# Nanobody mutations against a PqqD family protein

The target is a PqqD family protein from Bacillota.

Target sequence: MYMLQFKPCRVIQSYKIEDNRAYIIGFNHVVELNSVSAVFWDMANGKNTVEQIIKRIVNVFDISDEDKVYDDICRLMEMLNQEGILIKNWDPLYKDKVGVLYEKNESL

Starting nanobody (VHH), with each chain numbered sequentially: EVQLVESGGGLVQPGRSLTLSCAASGFSVSITNMGWYRQAPGKQRELVAAIKPGGTEYADSVKGRFTISRDNAKNSIYLQMNSLRPEDTALYYCAAEADPFDVKYWGQGTQVTVSS

Co-folded model of the target and the binder:
């Protein structure tokens, strides 16, 4: 589970939480998240790991298949990242980016 | 980036027809649960028609008058609205649902006004 230690972070954007749903207001559309993905979005502050968010979700919603939740969260993170509204791993000290840069350069 | 662009709204007389279009980008309409919703002033947004890989679904108030369809080559869905009534006056929204977690994308809407 490659992303468990990632700290996802919302990009600064207009959103609201209403009736346990999240409404993310974009330029040309609104993204509506259901109750499960709204917990992810609320916790995506750059300080919680994916592991912490998953444990919260499985506890709140009494979910037995944690591996399925992990797969779904990774897909959600990619979706929101491609929309430009989520940073998948917030690393303000560039620790992970330095490691990624060296690995990428050496593999080329 | 997902985009949903509605068009085709306008002012029409009762009993006339109108076709709404929703051009999608960033995903394939052929495998996506999509639908048309409408919101009249002072009312809640309601489902009008849905299209899924498994079929179509309509609100009772529009059955027999409205038809939702899909054009995979143009990556678009349509709403054919026949026998329009003043009660059909609303802002019509295209919506797409994505896995996981039934994430819903909403367009900006297109206005339909049915009036004498």

Every structure and binding outcome here is computed rather than measured.

## Step 1: K104N

In the nanobody's CDR3, K104 forms a backbone-to-backbone hydrogen bond with target strand residue E32. Changing it to asparagine is predicted to be severely damaging, with no reliable binding mode. Asparagine may be less suited to the extended conformation that strand pairing needs. The starting design remains the parent sequence.

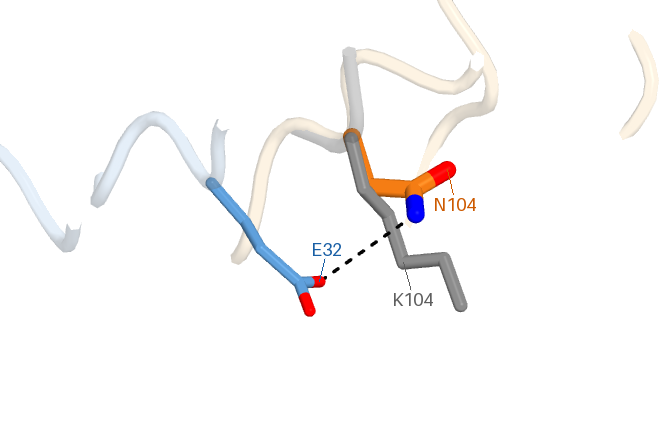
K104N beside target E32, with the old side chain gray, the new one orange and the target blue. These views use one predicted model apiece and draw its polar contacts as dashes; the text counts only contacts that most of the models share.

## Step 2: F101I/V103L

CDR3 residue F101 rests against target helix residues V36, S37, D72, I73 and L76 and makes a backbone hydrogen bond to N34, while binder V103 contacts target L33 and M79. Predicted affinity decreases sharply, and the nanobody's placement becomes uncertain. Both replacements are hydrophobic, suggesting that shape matters at one or both sites.

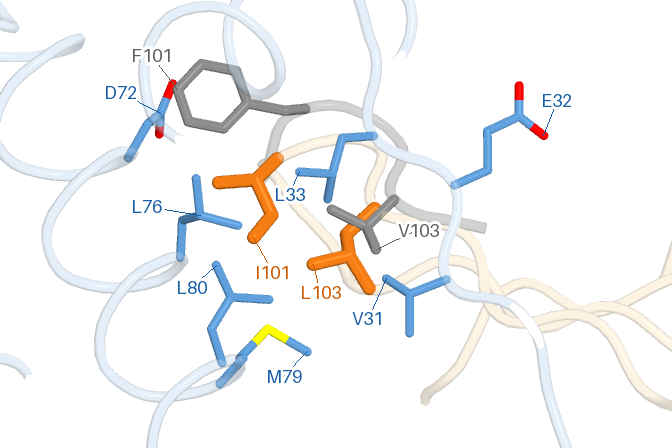
F101I/V103L with target residues including L33, D72, L76 and M79.

## Step 3: P100Y/D102T

In CDR3, P100 lies against target helix residues D72, R75 and L76, whereas D102 only grazes target E32 and N34. The pair is predicted to destabilize the complex greatly, leaving no dependable pose. Proline's closer contact makes its loss the likelier cause, though this step cannot separate the two.

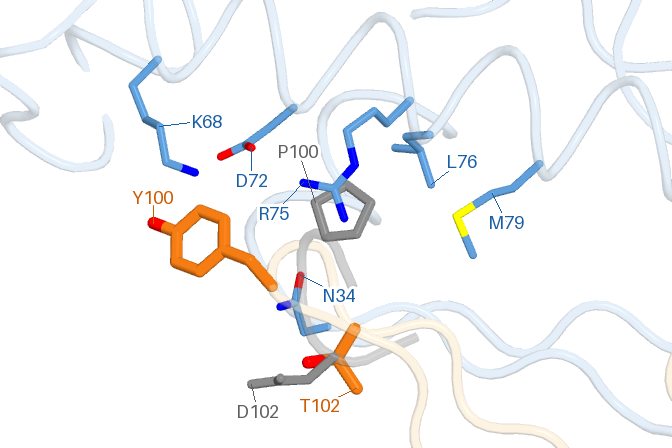
P100Y/D102T with target residues including N34, D72, R75 and L76.

## Step 4: A98K/K104Y

CDR3 residue A98 touches target M79, and binder K104 pairs with the backbone of target E32. This combination is predicted to be advantageous and becomes the parent sequence. K98 still touches M79 and Y104 keeps the backbone bond, so the contacts do not explain the gain. Tyrosine is comfortable in strands, which may be why it is accommodated where asparagine is not.

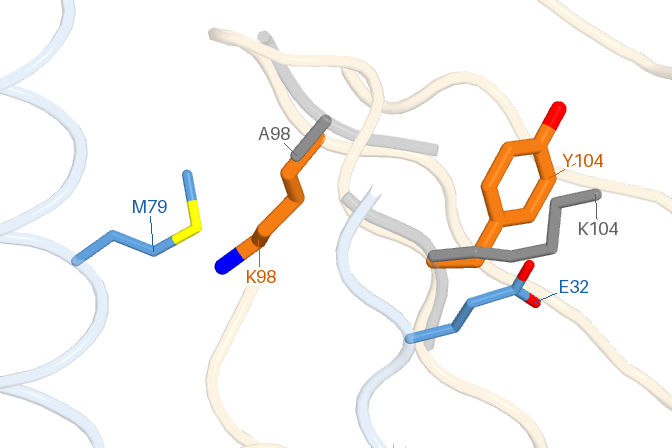
A98K/K104Y with target E32 and M79.

## Step 5: P100K/Y105K

Binder P100 meets target D72, R75 and L76, and CDR3 residue Y105 covers target H29, V31 and E83. Lysines at both positions are predicted to be highly deleterious, and no convincing complex forms. Despite the acidic target residues nearby, flexible charged chains probably substitute poorly for one or both rings.

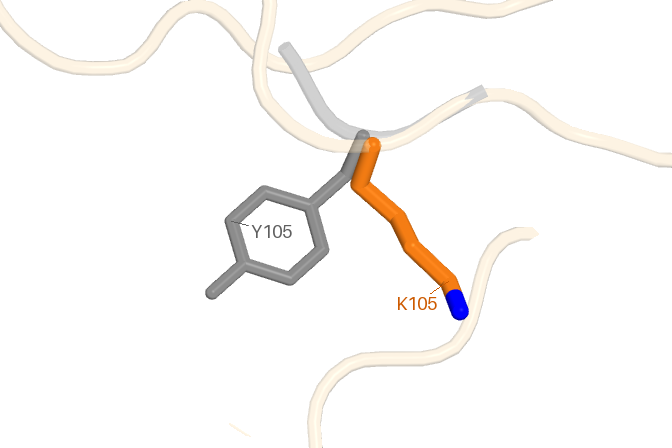
Y105K, with the old binder overlaid on the new pose and no target residue close enough to draw.

## Step 6: P100Y

Here tyrosine alone replaces the proline that sits against target D72, R75 and L76. Predicted affinity decreases steeply, with no trustworthy pose. P100Y is therefore damaging without D102T. The loop may need proline's backbone restraint, its compact shape against the helix, or both.

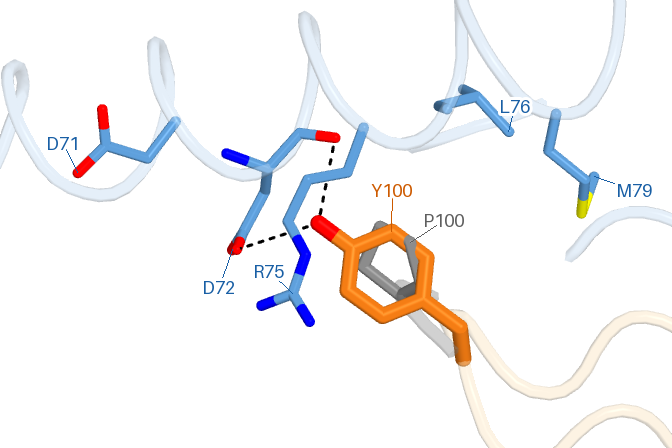
P100Y with target D71, D72, R75, L76 and M79.

## Step 7: F101Y

This mutation adds a hydroxyl to the binder ring lodged among target V36, S37, D72, I73 and L76. It is predicted to be very damaging, and the binding mode is no longer well defined. A snug, largely nonpolar pocket would plausibly have neither room nor a suitably placed partner for the hydroxyl.

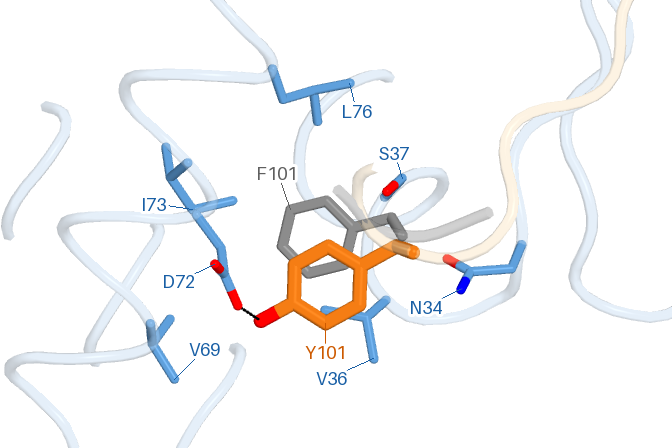
F101Y with target residues including V36, S37, D72, I73 and L76.

## Step 8: D99P/Y104K

CDR3 residue D99 only brushes target R75 and M79, while binder Y104, reverting here to lysine, holds the backbone bond to target E32. Together the mutations are predicted to stabilize the complex greatly, and the parent sequence now carries A98K/D99P.

P99 makes the same marginal contacts and K104 keeps the same bond. Consecutive prolines at 99 and 100 may stiffen the loop that presents F101. Removing an acid and restoring a base could also suit a site containing target E32, D72 and E83. Neither mutation can be credited alone.

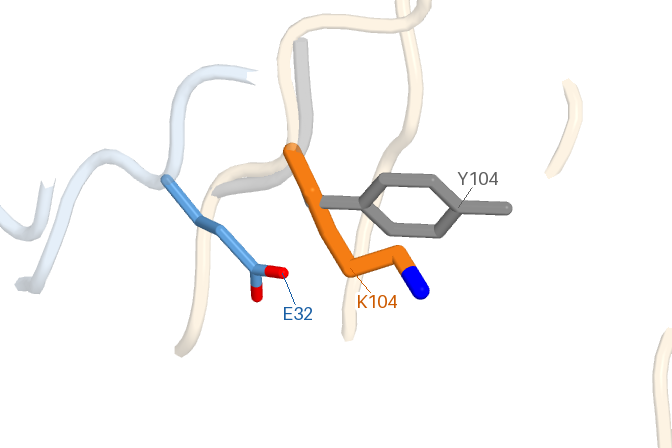
Y104K beside target E32.

## Step 9: P100K

In the new parent sequence, P100 leans on target D72 and R75. Lysine here is predicted to be strongly deleterious, and the nanobody finds no reliable placement. Any attraction to D72 may be outweighed by repulsion from R75 or, as with tyrosine, by the loss of a small, rigid residue.

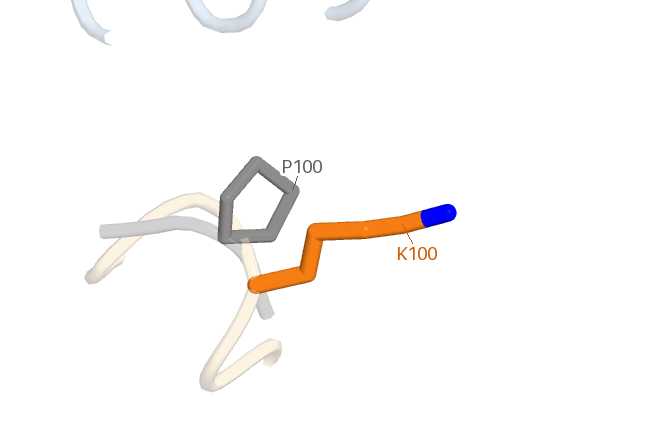
P100K, with the old binder superimposed on the new pose and no target residue within drawing range.

## Step 10: F101Y/V103M

Binder F101 occupies the pocket around target V36, I73 and L76, and binder V103 covers target L33 and M79. The double mutation is predicted to destabilize the complex severely, leaving its geometry unresolved. F101Y alone is damaging in step 7, so methionine offers no rescue, but its own effect is unknown.

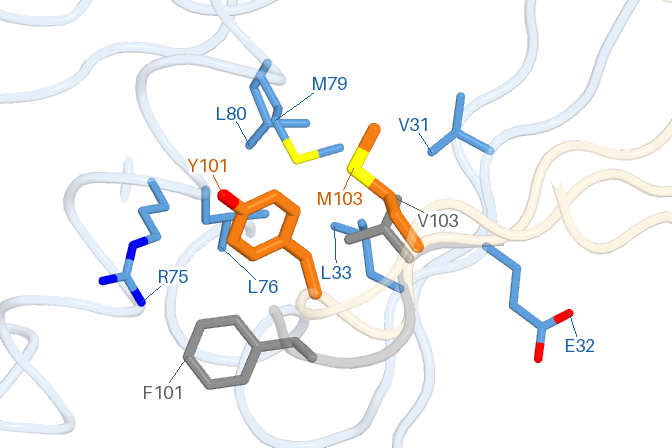
F101Y/V103M with target residues including L33, R75, L76 and M79.

## Step 11: K98V/V103K

Binder K98 now makes only glancing contact with target M79, while V103 sits against target L33 and M79. A large decrease in predicted affinity follows, with no credible pose. Placing a charge on that hydrophobic patch is a likely cause, although losing K98 may contribute.

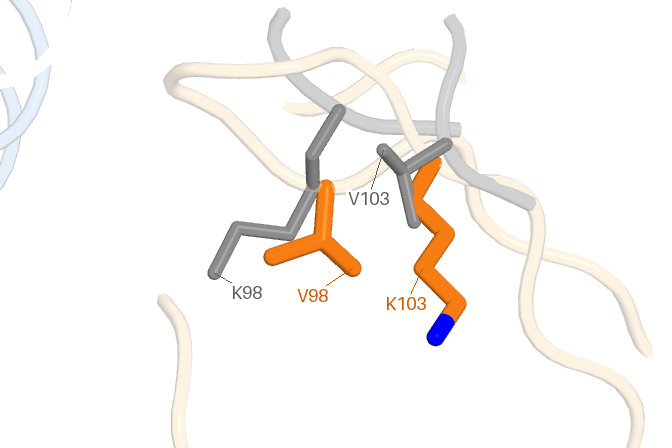
K98V/V103K, with the old binder laid over the new pose and no target residue near enough to show.

## Step 12: F101T/K104V

These mutations replace the binder's ring between the target helices and the residue paired with target E32. They are predicted to be highly damaging, and the docking is uncertain. Valine generally suits strands, so suspicion falls mainly on threonine, which is much smaller and more polar than phenylalanine.

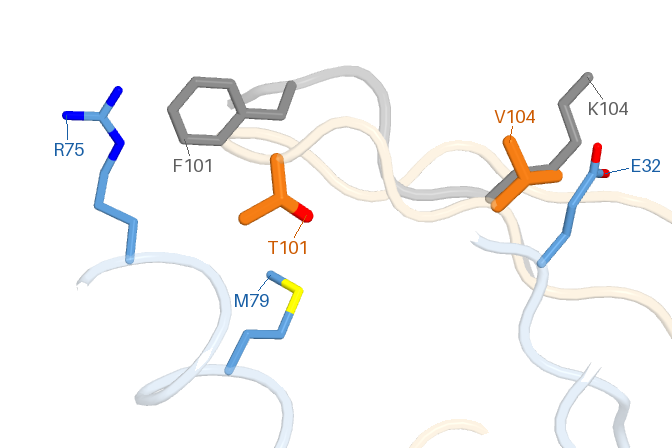
F101T/K104V with target E32, R75 and M79, the old binder overlaid on the new pose.

## Step 13: P100E/Y105F

Binder P100 contacts target D72 and R75, and binder Y105 contacts target V31 and E83. Predicted affinity decreases greatly.

F105 retains the tyrosine's contacts, but E100 has no lasting hold on the target. Binder F101 shifts toward target R75 and M79, losing V36, S37 and its backbone bond to N34, which now hydrogen bonds with binder D102. This rearrangement suggests that P100 helps seat F101, though Y105F is not tested separately.

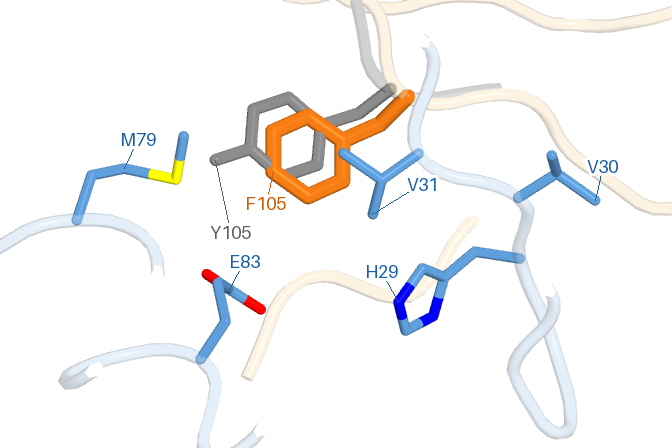
Y105F with target H29, V30, V31, M79 and E83.

## Step 14: P100L/F101D

These adjacent binder residues both touch target D72, with F101 also reaching V36, S37, I73 and L76. Replacing them is predicted to be severely deleterious, and no clear binding mode remains. Leucine probably loosens the loop, while aspartate would bring a negative charge into a greasy pocket beside acidic D72.

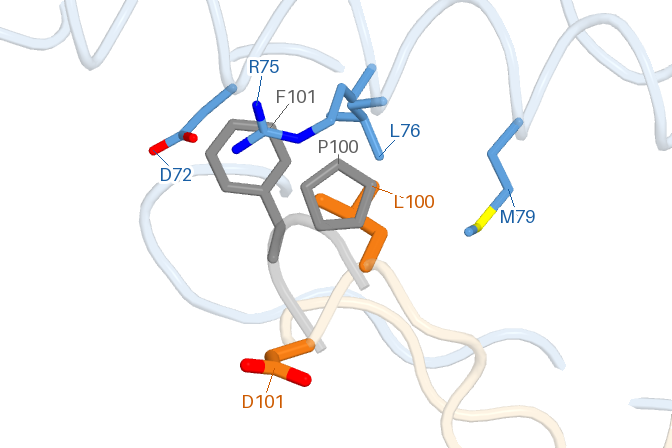
P100L/F101D with target D72, R75, L76 and M79, the old binder superimposed on the new pose.

## Step 15: P99F/F101L

Binder P99 lightly touches target R75 and M79, while F101 fills the pocket between the target helices. The pair is predicted to destabilize the complex substantially, with no dependable pose. A less constrained loop and a smaller pocket residue could each contribute.

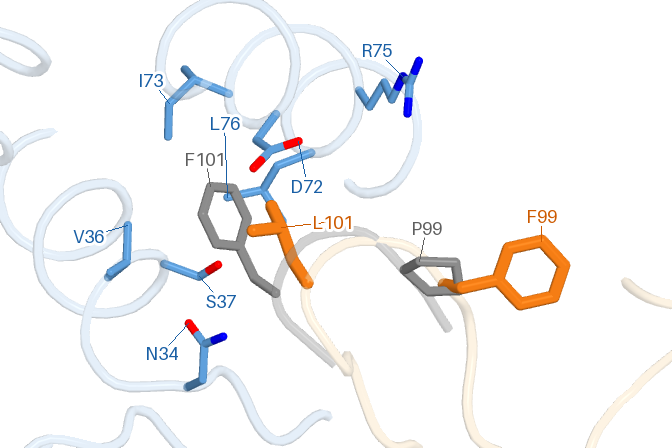
P99F/F101L with target residues including V36, D72, I73, R75 and L76.

## Step 16: F101V/K104N

Binder F101 nestles against target V36, I73 and L76, and K104 pairs with target E32. Predicted affinity decreases drastically, and the nanobody cannot be placed with confidence. K104N is already damaging alone in step 1, and valine is probably too short to replace the ring.

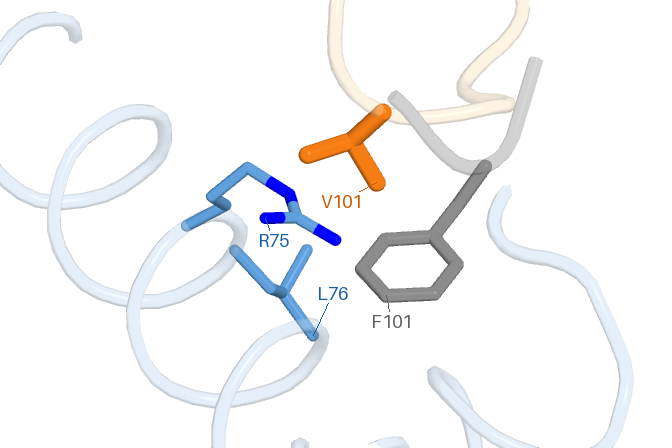
F101V with target R75 and L76, the old binder laid over the new pose.

## Step 17: Y105W

Binder Y105 lies between target strand residue V31 and helix residue E83. Tryptophan is predicted to be beneficial and joins the parent sequence. W105 keeps those contacts, reaches target M79 and forms a hydrogen bond to E83. The larger indole likely spans the gap between strand and helix better, while offering an NH donor to the glutamate.

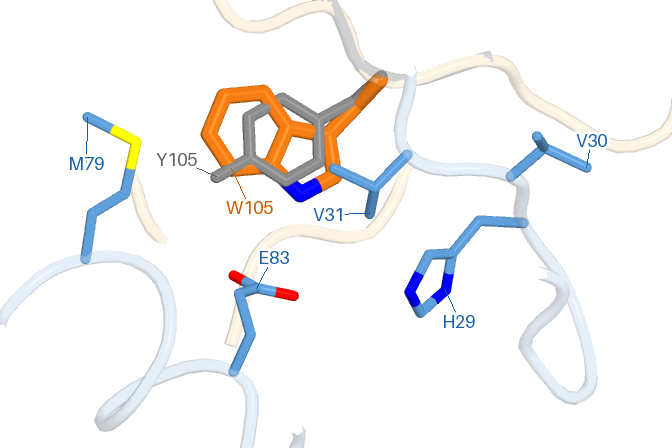
Y105W with target H29, V30, V31, M79 and E83.

## Step 18: S28T/F101L

Binder S28, in CDR1, has no persistent target contact, whereas F101 touches target V36, S37, D72, I73 and L76. The mutations are predicted to be deleterious, though not drastically, and are not kept.

T28 also stays off the target. L101 preserves the backbone bond to target N34 and the contacts with V36, D72 and L76, but loses S37 and I73. Incomplete filling of the pocket is the likelier explanation.

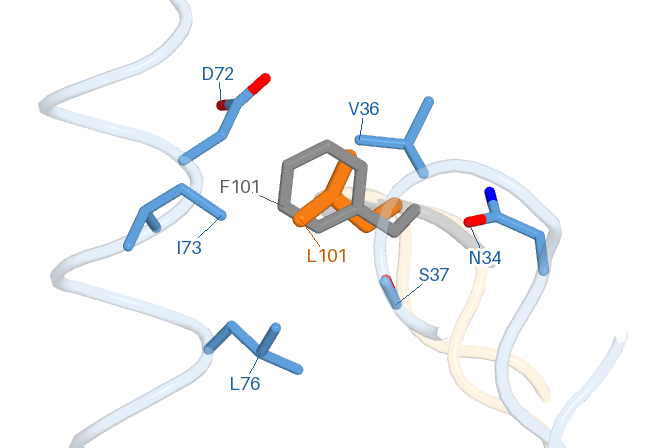
F101L with target N34, V36, S37, D72, I73 and L76.

## Step 19: P100S/K104I

Binder P100 rests on target D72 and R75, and K104 bonds to the backbone of target E32. This pair is predicted to be very damaging, with no reliable complex. Serine is small but lacks proline's restraint, which fits the other losses at position 100, although isoleucine may share the blame.

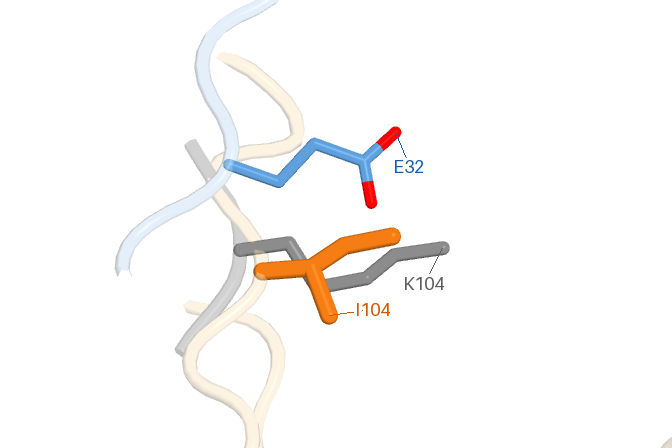
K104I beside target E32.

## The resulting design and the target's preferences

The best design comes from step 17. It carries A98K/D99P/Y105W, and its predicted affinity is far higher than that of the start.

Final sequence: EVQLVESGGGLVQPGRSLTLSCAASGFSVSITNMGWYRQAPGKQRELVAAIKPGGTEYADSVKGRFTISRDNAKNSIYLQMNSLRPEDTALYYCAAEKPPFDVKWWGQGTQVTVSS

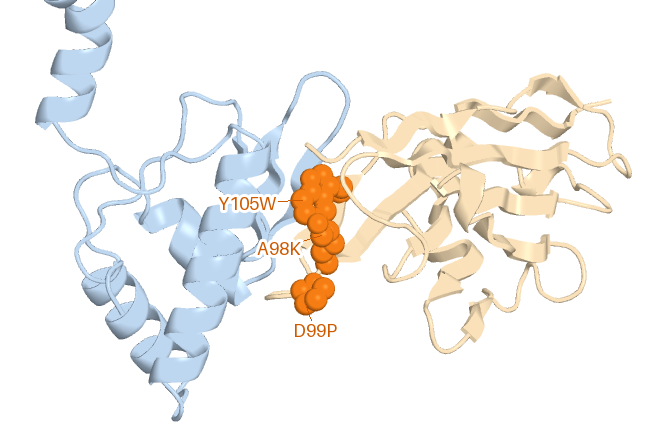
The whole final complex, with the target pale blue, the binder pale orange and the side chains changed by A98K/D99P/Y105W as orange spheres.

The predictions favor a CDR3 that presses against the target's helices and pairs with its strand. On the helical side, they favor proline at binder position 100, phenylalanine at 101 in the pocket lined by target V36, I73 and L76, and a compact hydrophobic valine at 103 over target L33 and M79, although 103 is never varied alone. Tryptophan is preferred at 105, where it spans target V31, M79 and E83.

Along the strand, binder K104 and framework W106 make backbone bonds with target E32 and V30, respectively, so position 104 appears to need a residue comfortable in an extended conformation. Framework V2 and Q108 add contacts with target E83 and N28. Binder K98 and P99 are worth keeping despite their slight contact, though each is favored only as part of a pair.

The predictions argue against replacing P100, against smaller or more polar residues at 101 (even tyrosine), and against asparagine at 104. Less directly, they also disfavor lysine at 103 or 105.